Nanobody variants against a Flavobacterium oreochromis T9SS type A sorting domain-containing protein

Target sequence: ECNNAQGCNIEEYNEIIVEENKGEPIRDEKTIFVKQFTVYPNPVSTSDHELQVEVELAFEQPLTLSLYRIETGALINQIEKPASKKHKERIDFNYASGTYYIIMKTKGAVQAKKIIRK

Starting nanobody: EVQLVESGGGLVQPGGSLRLSCAASDYPVSLAIMGWYRQAPGKGREFVAAIFLDGSTSYADSVKGRFTISRDNSKNTVYLQMNSLRAEDTAVYYCAALTLYRSPEMYWGQGTQVTVSS

Backbone model:
């Protein structure tokens, strides 16, 4: 339905899209629903073999976490968790060095973080 | 459905420059991780460059310092400026989008040929 930048109706996306960035503005409607989205360690050093993901939500929602490797464009892993206000997840991370994107999705918000694997 | 159309490929001598364009429809480029990949005959697809939601960029080591990815949200278009081209840059170049909203998916263009030869 978004058919070009000149006529694209961004309002169809306004309830979901939240940009994650240090110092960058986050869309106000979406940030209200997500109180915390933290992933560590980042960078993931050669001795680290897992990620810790902490998500705190304004109300109980299920959580989907999707992991992509940018160098291949491949979906590496996806996990789904039942509804909760707080999600603390341990993800095995035994993948090649490179750049990864972890995408957190709830019913009301999508956030993403860049992960560097050394 | 998201459609990506690449343009700007062609024949160029070593040391020359080209600028590739990727026009997107049905999804704003500002709400996707946009990237360029390339495939030489008989080889697998190789990552070239990406631009993330926050505007930060990543490049393959083989192109760092020579190629620049950029984004023009008003035209819903992503560019790859390729300078100091070498024979080994000869490939079909593909634009890719990792959409984050509704159903995270990786979309690919049909590609544009870049040939570097004397």
């Amino acid at each position: 339905e978004c058919n070009n930048a000149q006529g694209c109706n961004i309002e169809e996306y306004n309830e979901i899209i939240v940009e994650e960035n240090k110092g960058e503005p986050i869309r106000d409607e979406k940030t209200i629903f997500v109180k915390q989205f933290t992933v560590y360690p980042n960078p993931v050093s050669t001795s680290d073999h897992e990620l810790q993901v902490e998500v705190e939500l304004a109300f109980e929602q299920p959580l989907t976490l999707s992991l992509y490797r940018i160098e291949t464009g491949a979906l590496i892993n996806q996990i789904e968790k039942p509804a909760s206000k707080k999600h603390k997840e341990r993800i095995d991370f035994n993948y090649a060095s490179g750049t990864y994107y972890i995408i957190m999705k709830t019913k009301g918000a999508v956030q993403a973080k860049k992960i560097i694997r050394k | 459905e998201v459609q990506l159309v690449e343009s700007g490929g062609g024949l160029v001598q070593p040391g020359g420059s080209l600028r590739l364009s990727c026009a997107a429809s049905d999804y704003p480029v500002s709400l996707a991780i946009m990237g360029w990949y390339r495939q030489a005959p008989g080889k697998g697809r190789e990552f070239v460059a990406a631009i993330f939601l926050d505007g930060s960029t990543s490049y393959a080591d083989s192109v760092k310092g020579r190629f620049t990815i950029s984004r023009d949200n008003s035209k819903n278009t992503v560019y790859l400026q390729m300078n100091s081209l070498r024979a080994e840059d000869t490939a079909v170049y593909y634009c890719a989008a990792l959409t984050l909203y509704r159903s995270p998916e990786m979309y690919w263009g049909q590609g544009t040929q870049v040939t570097v030869s004397s």

The site comprises target strand residues I16, V18, Y68, G73, T99, Y101, I103, K105, V110, A112 and K114, with loop residues E11, E12, I70, E71 and T72. Numbering is sequential along each chain, without an antibody scheme. All structures and outcomes here are computed, and none is measured.

Edits are always in the nanobody, and residues belong to it unless marked as the target's. Each variant is compared with the template, the best design so far. The first template is the starting nanobody, which cannot be placed reliably on the target.

1. D26P/D54T is predicted to be harmful. It removes an acid from each of CDR1 and CDR2, but neither design has a dependable binding mode, so contacts cannot explain the loss.

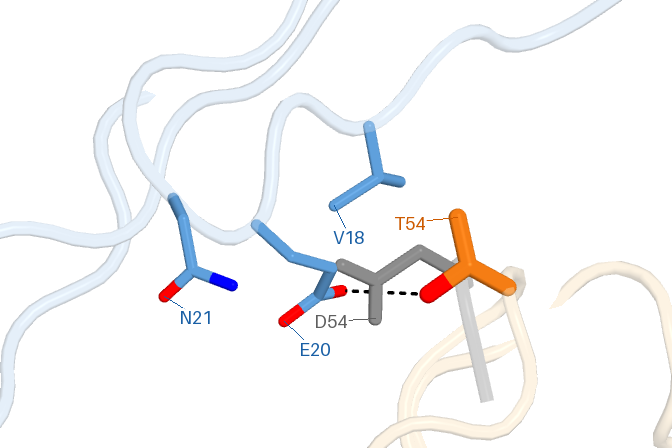
D54T near target V18, E20 and N21, with the old side chain gray, the new one orange and target residues blue. The close-ups each come from a single predicted structure, whose polar contacts are dashed; some don't hold up in repeat predictions, and the text doesn't count them.

2. F52Y/S56D/M106F gives a large predicted gain, and a defined interface appears. In CDR2, Y52 lies against target I70, T99, Y101 and K114, while D56 forms a salt bridge with that lysine. In CDR3, F106 covers target Y68 and G73. Tyrosine plausibly suits a partly polar patch, and glycine's lack of a side chain leaves room for a flat ring. No edit can take the credit alone, and all three enter the template.

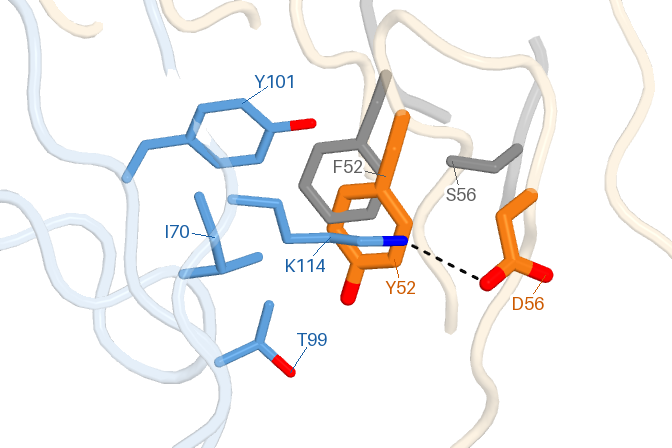
F52Y and S56D with target I70, T99, Y101 and K114.

3. L53R/Y101I/R102P underperforms badly in silico and has no reliable placement. In the template, CDR2 residue L53 rests on target V18 and Y101. In CDR3, the nanobody's own Y101 meets target I16, and R102 hydrogen-bonds to target K105 through a backbone atom. A charge on a nonpolar patch, a lost ring or a proline-constrained loop could each be responsible.

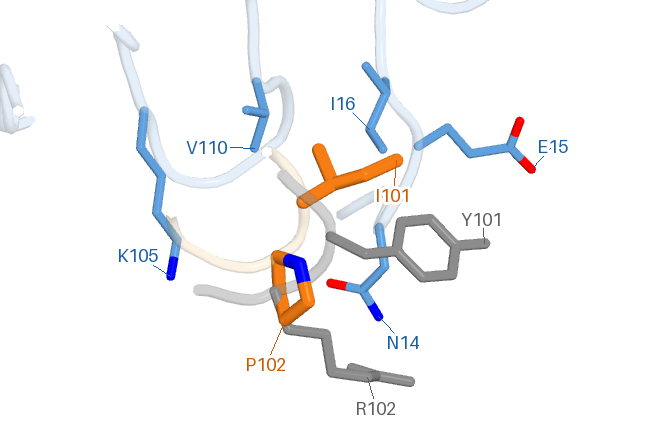
Y101I and R102P overlaid on the template's pose, near target N14, E15, I16, K105 and V110.

4. I33T/Y52L/Y101R comes out far behind in the prediction. In CDR1, T33 meets target I70, where I33 met target Y101. L52 retains only I70 of the tyrosine's target partners, and R101 leaves target I16 for Y13 and N14. The nanobody repositions, bringing L98 against target Y101. The smaller side chains at 33 and 52 probably cover the strand surface less well.

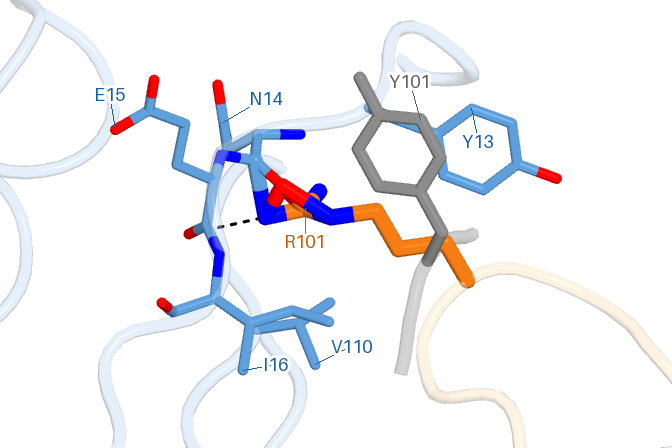
Y101R among target Y13, N14, E15, I16 and V110.

5. R102Q/P104F brings a large predicted loss. Q102 makes no lasting contact, so the hydrogen bond to target K105 goes. F104, also in CDR3, keeps proline's backbone hydrogen bond to target Y68, but its packing moves from target Y68 and I103 to K105 and V110. As the nanobody resettles, framework Y37 reaches target I70 and CDR2 residue D54 loses its salt bridge to target K114. Replacing a compact, rigid proline may disturb the fit well beyond its own loop.

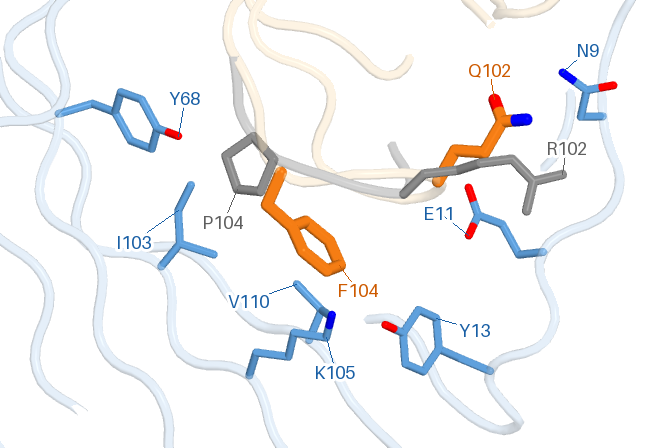
P104F and R102Q with target E11, Y13, Y68, I103, K105 and V110.

6. Y52W/Y101E is predicted to be very harmful, leaving no credible complex. Tryptophan may be too bulky for the space Y52 occupies between target I70, T99, Y101 and K114. Glutamate puts a charge where a ring met target I16, on a segment already rich in acids. The two effects cannot be separated.

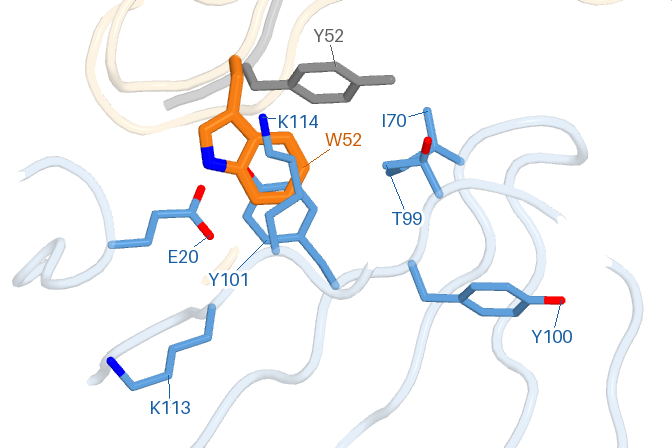
Y52W overlaid on the template's pose, beside target I70, T99, Y101 and K114.

7. D54S/F106Y underperforms in silico. D54 lay against target N21 and paired with target K114, whereas S54 merely grazes target E19. Y106 keeps the phenylalanine's partners, target Y68 and G73. The binding mode adjusts, with L100 trading target A112 for I17 and framework F47 reaching target I70. The lost charge pair is the likelier cause, though the added hydroxyl is not tested alone.

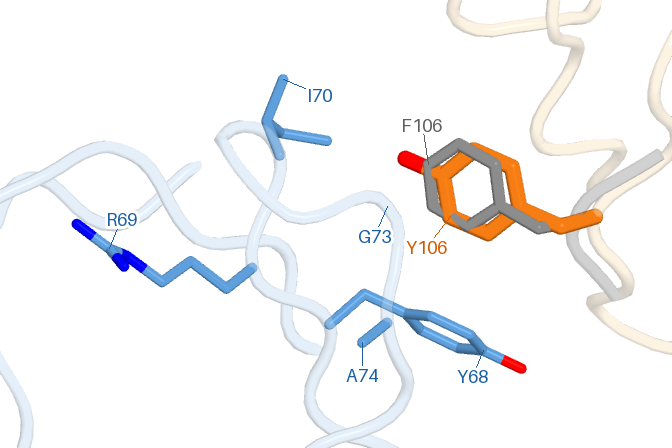
F106Y with target Y68, R69, I70, G73 and A74.

8. L53R/Y101R falls far behind in the prediction. The nanobody sits differently, and neither arginine finds a stable partner. L53's contacts with target V18 and Y101 are gone, as is the ring's contact with target I16. Although this stretch of the target is acidic, added positive charge apparently cannot replace nonpolar packing.

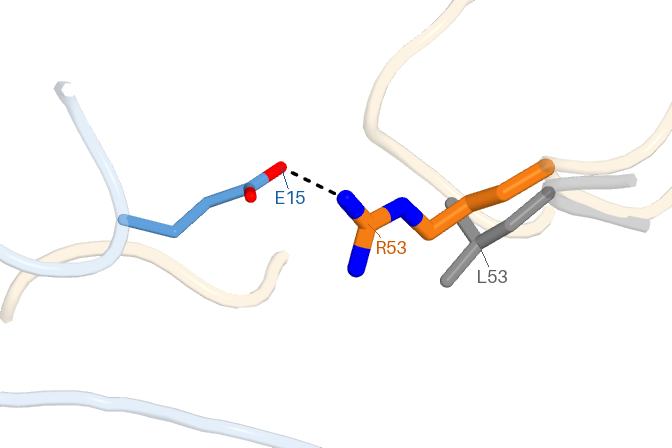
L53R near target E15, with the template overlaid on the variant's pose.

9. With Y27I/L53N/P104S, the predicted loss is large and the placement becomes uncertain. Y27 in CDR1 had no persistent contact, so the other edits are the stronger suspects. Asparagine is a polar substitute for leucine against target V18 and Y101. Serine gives up the proline ring that fitted against target Y68 and I103, and may loosen CDR3.

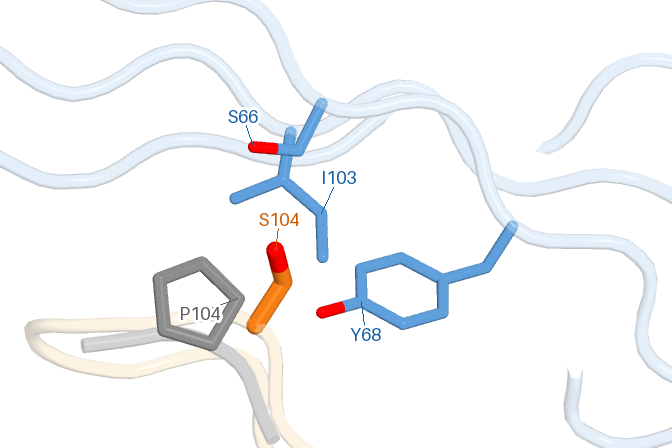
P104S overlaid on the template's pose, near target S66, Y68 and I103.

10. Y52F/D54L/F106I is predicted to be strongly harmful, and no trustworthy arrangement remains. It removes the hydroxyl from the ring beside target T99 and K114, the D54 carboxylate that paired with that lysine, and the flat ring over target Y68 and G73. Hydrophobicity alone seems a poor substitute for matching shape and charge.

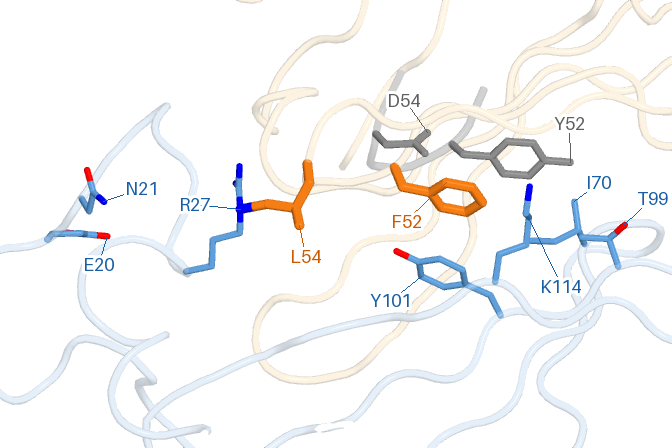
Y52F and D54L with target N21, I70, T99, Y101 and K114.

11. Y52F/G55S/L98Y also comes out far behind in the prediction, without a settled binding mode. G55 had no regular partner, but glycine may help CDR2 turn. Tyrosine could crowd the spot where L98, in CDR3, meets target Y68 and I103. Y52F recurs from variant 10, which suggests that the hydroxyl matters without proving it.

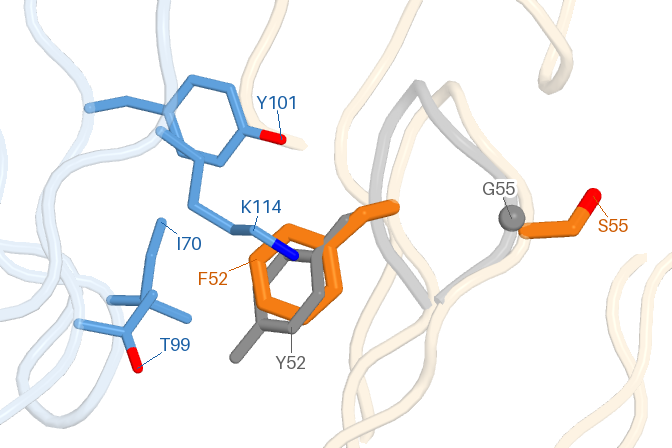
Y52F and G55S overlaid on the template's pose, with target I70, T99, Y101 and K114.

12. L100F/R102F/P104L produces a steep predicted loss, and the nanobody can no longer be positioned with confidence. In the template, L100 fits against target I103 and A112, R102 bonds to target K105, and P104 engages target Y68 and I103. The replacements are all nonpolar, but together they may overfill this surface or reshape CDR3.

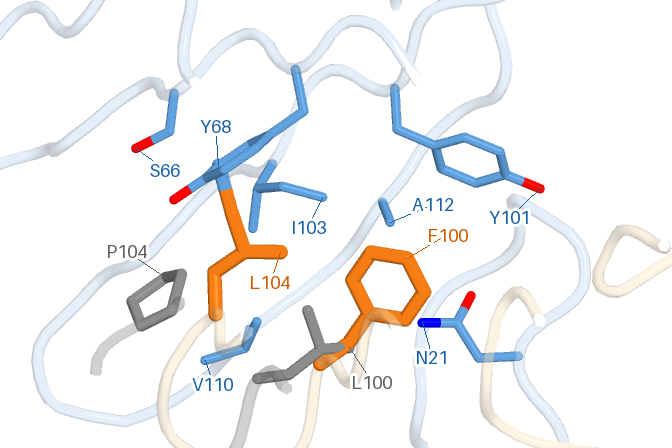
L100F and P104L with target Y68, Y101, I103, V110 and A112.

13. L53F/L98V/F106D underperforms by a wide margin in silico, with no convincing docking. It enlarges the side chain facing target V18 and Y101, shortens the one reaching target Y68 and I103, and replaces the ring over target Y68 and G73 with an acid. The charge looks the clearest mismatch, but any of these could contribute.

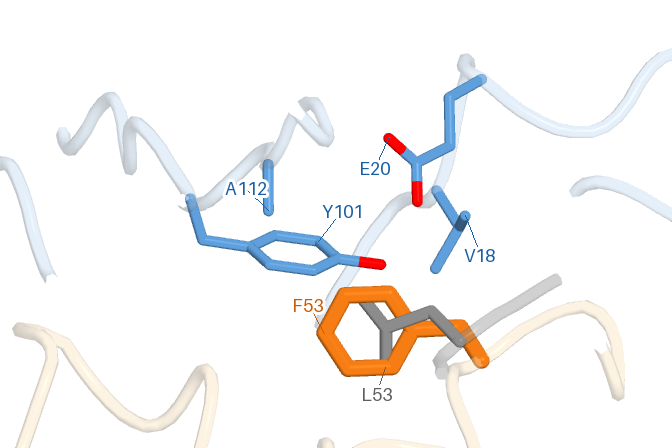
L53F overlaid on the template's pose, near target V18, E20, Y101 and A112.

14. Y27S/Y101W is predicted to be helpful. Position 27 has no consistent contact before or after. W101 only brushes target E12 and I16, where tyrosine lay firmly against I16. The nanobody moves, and the backbone hydrogen bonds from R102 to target K105 and from P104 to target Y68 disappear. L100 now reaches target I16 and V110 as well as I103 and A112, but the contacts do not clearly explain the gain. Both edits join the template.

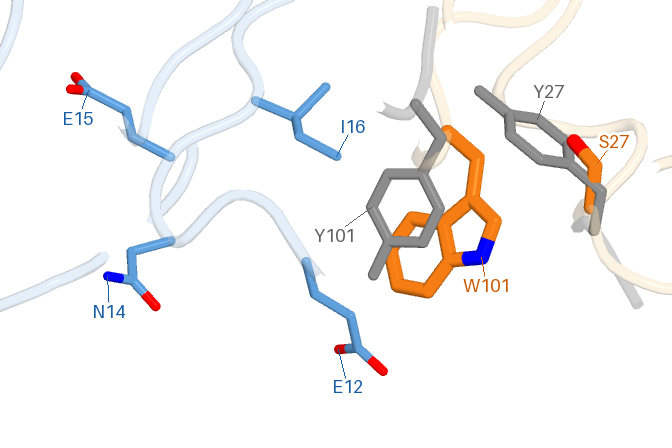
Y101W and Y27S, with target E12, N14, E15 and I16.

15. L31M/F106L registers a large predicted loss. In CDR1, M31 meets target I16 just as leucine did. L106 keeps target Y68 but loses G73, and L53 parts from target Y101. F47 gains contact with target I70 and S103 hydrogen-bonds to target K105, evidently without compensating. The missing ring at 106 is a plausible cause, although M31 may share the blame.

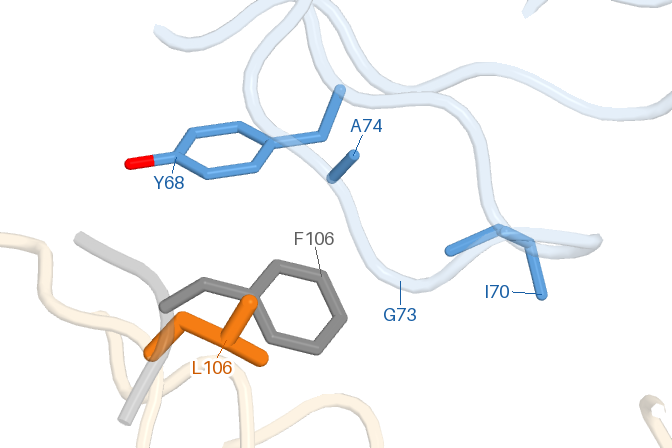
F106L with target Y68, I70, G73 and A74.

16. D56P/L100I/W101M comes out behind in the prediction. P56 only skims target K114, and the salt bridges from both 56 and 54 are lost. I100 keeps target I103 and A112 but exchanges I16 and V110 for Y13. M101 lightly touches target Y13 and V110 in place of E12 and I16. L31 also reaches target Y13 and R102 regains its bond to target K105, while L53 leaves target Y101. Lost charge pairing probably contributes, alongside the altered packing.

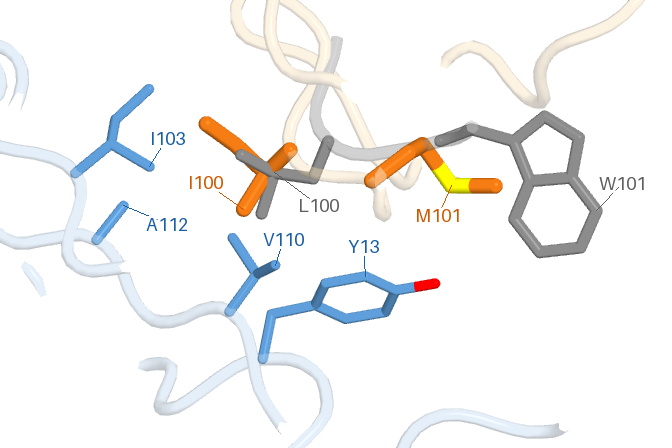
L100I and W101M near target Y13, I103, V110 and A112, with the template overlaid on the variant's pose.

Variant 14 is the best design overall. It carries Y27S/F52Y/S56D/Y101W/M106F, has a confidently modelled interface and far outperforms the start in silico.

Final nanobody: EVQLVESGGGLVQPGGSLRLSCAASDSPVSLAIMGWYRQAPGKGREFVAAIYLDGDTSYADSVKGRFTISRDNSKNTVYLQMNSLRAEDTAVYYCAALTLWRSPEFYWGQGTQVTVSS

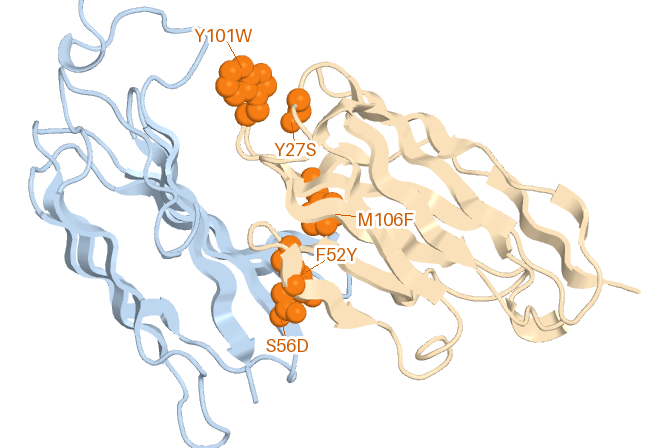
The final complex, with the target pale blue, the nanobody pale orange and side chains that differ from the start as orange spheres.

The predictions favor a binder that covers the target's nonpolar strand surface and offers acids to target K114. In CDR2, that means aspartates at 54 and 56, tyrosine at 52 against target I70, T99, Y101 and K114, and leucine at 53 against target Y101. In CDR3, they favor L98 on target Y68 and I103, L100 across target I16, I103, V110 and A112, compact P104 on target I103, K105 and V110, and a flat F106 ring over target Y68 and G73. Position 101 fares best as an aromatic, though tryptophan makes little contact. In CDR1, L31 and I33 cover target I16 and Y101, respectively. Framework Y37 hydrogen-bonds to the backbone of target I70, and F47 lies against target E71.

The predictions argue against removing either CDR2 aspartate, placing charges at 53, 101 or 106, replacing Y52 or P104, and resizing the leucines at 53, 98 and 100. Every variant combines edits, so these are patterns across designs, and no single substitution's effect is established.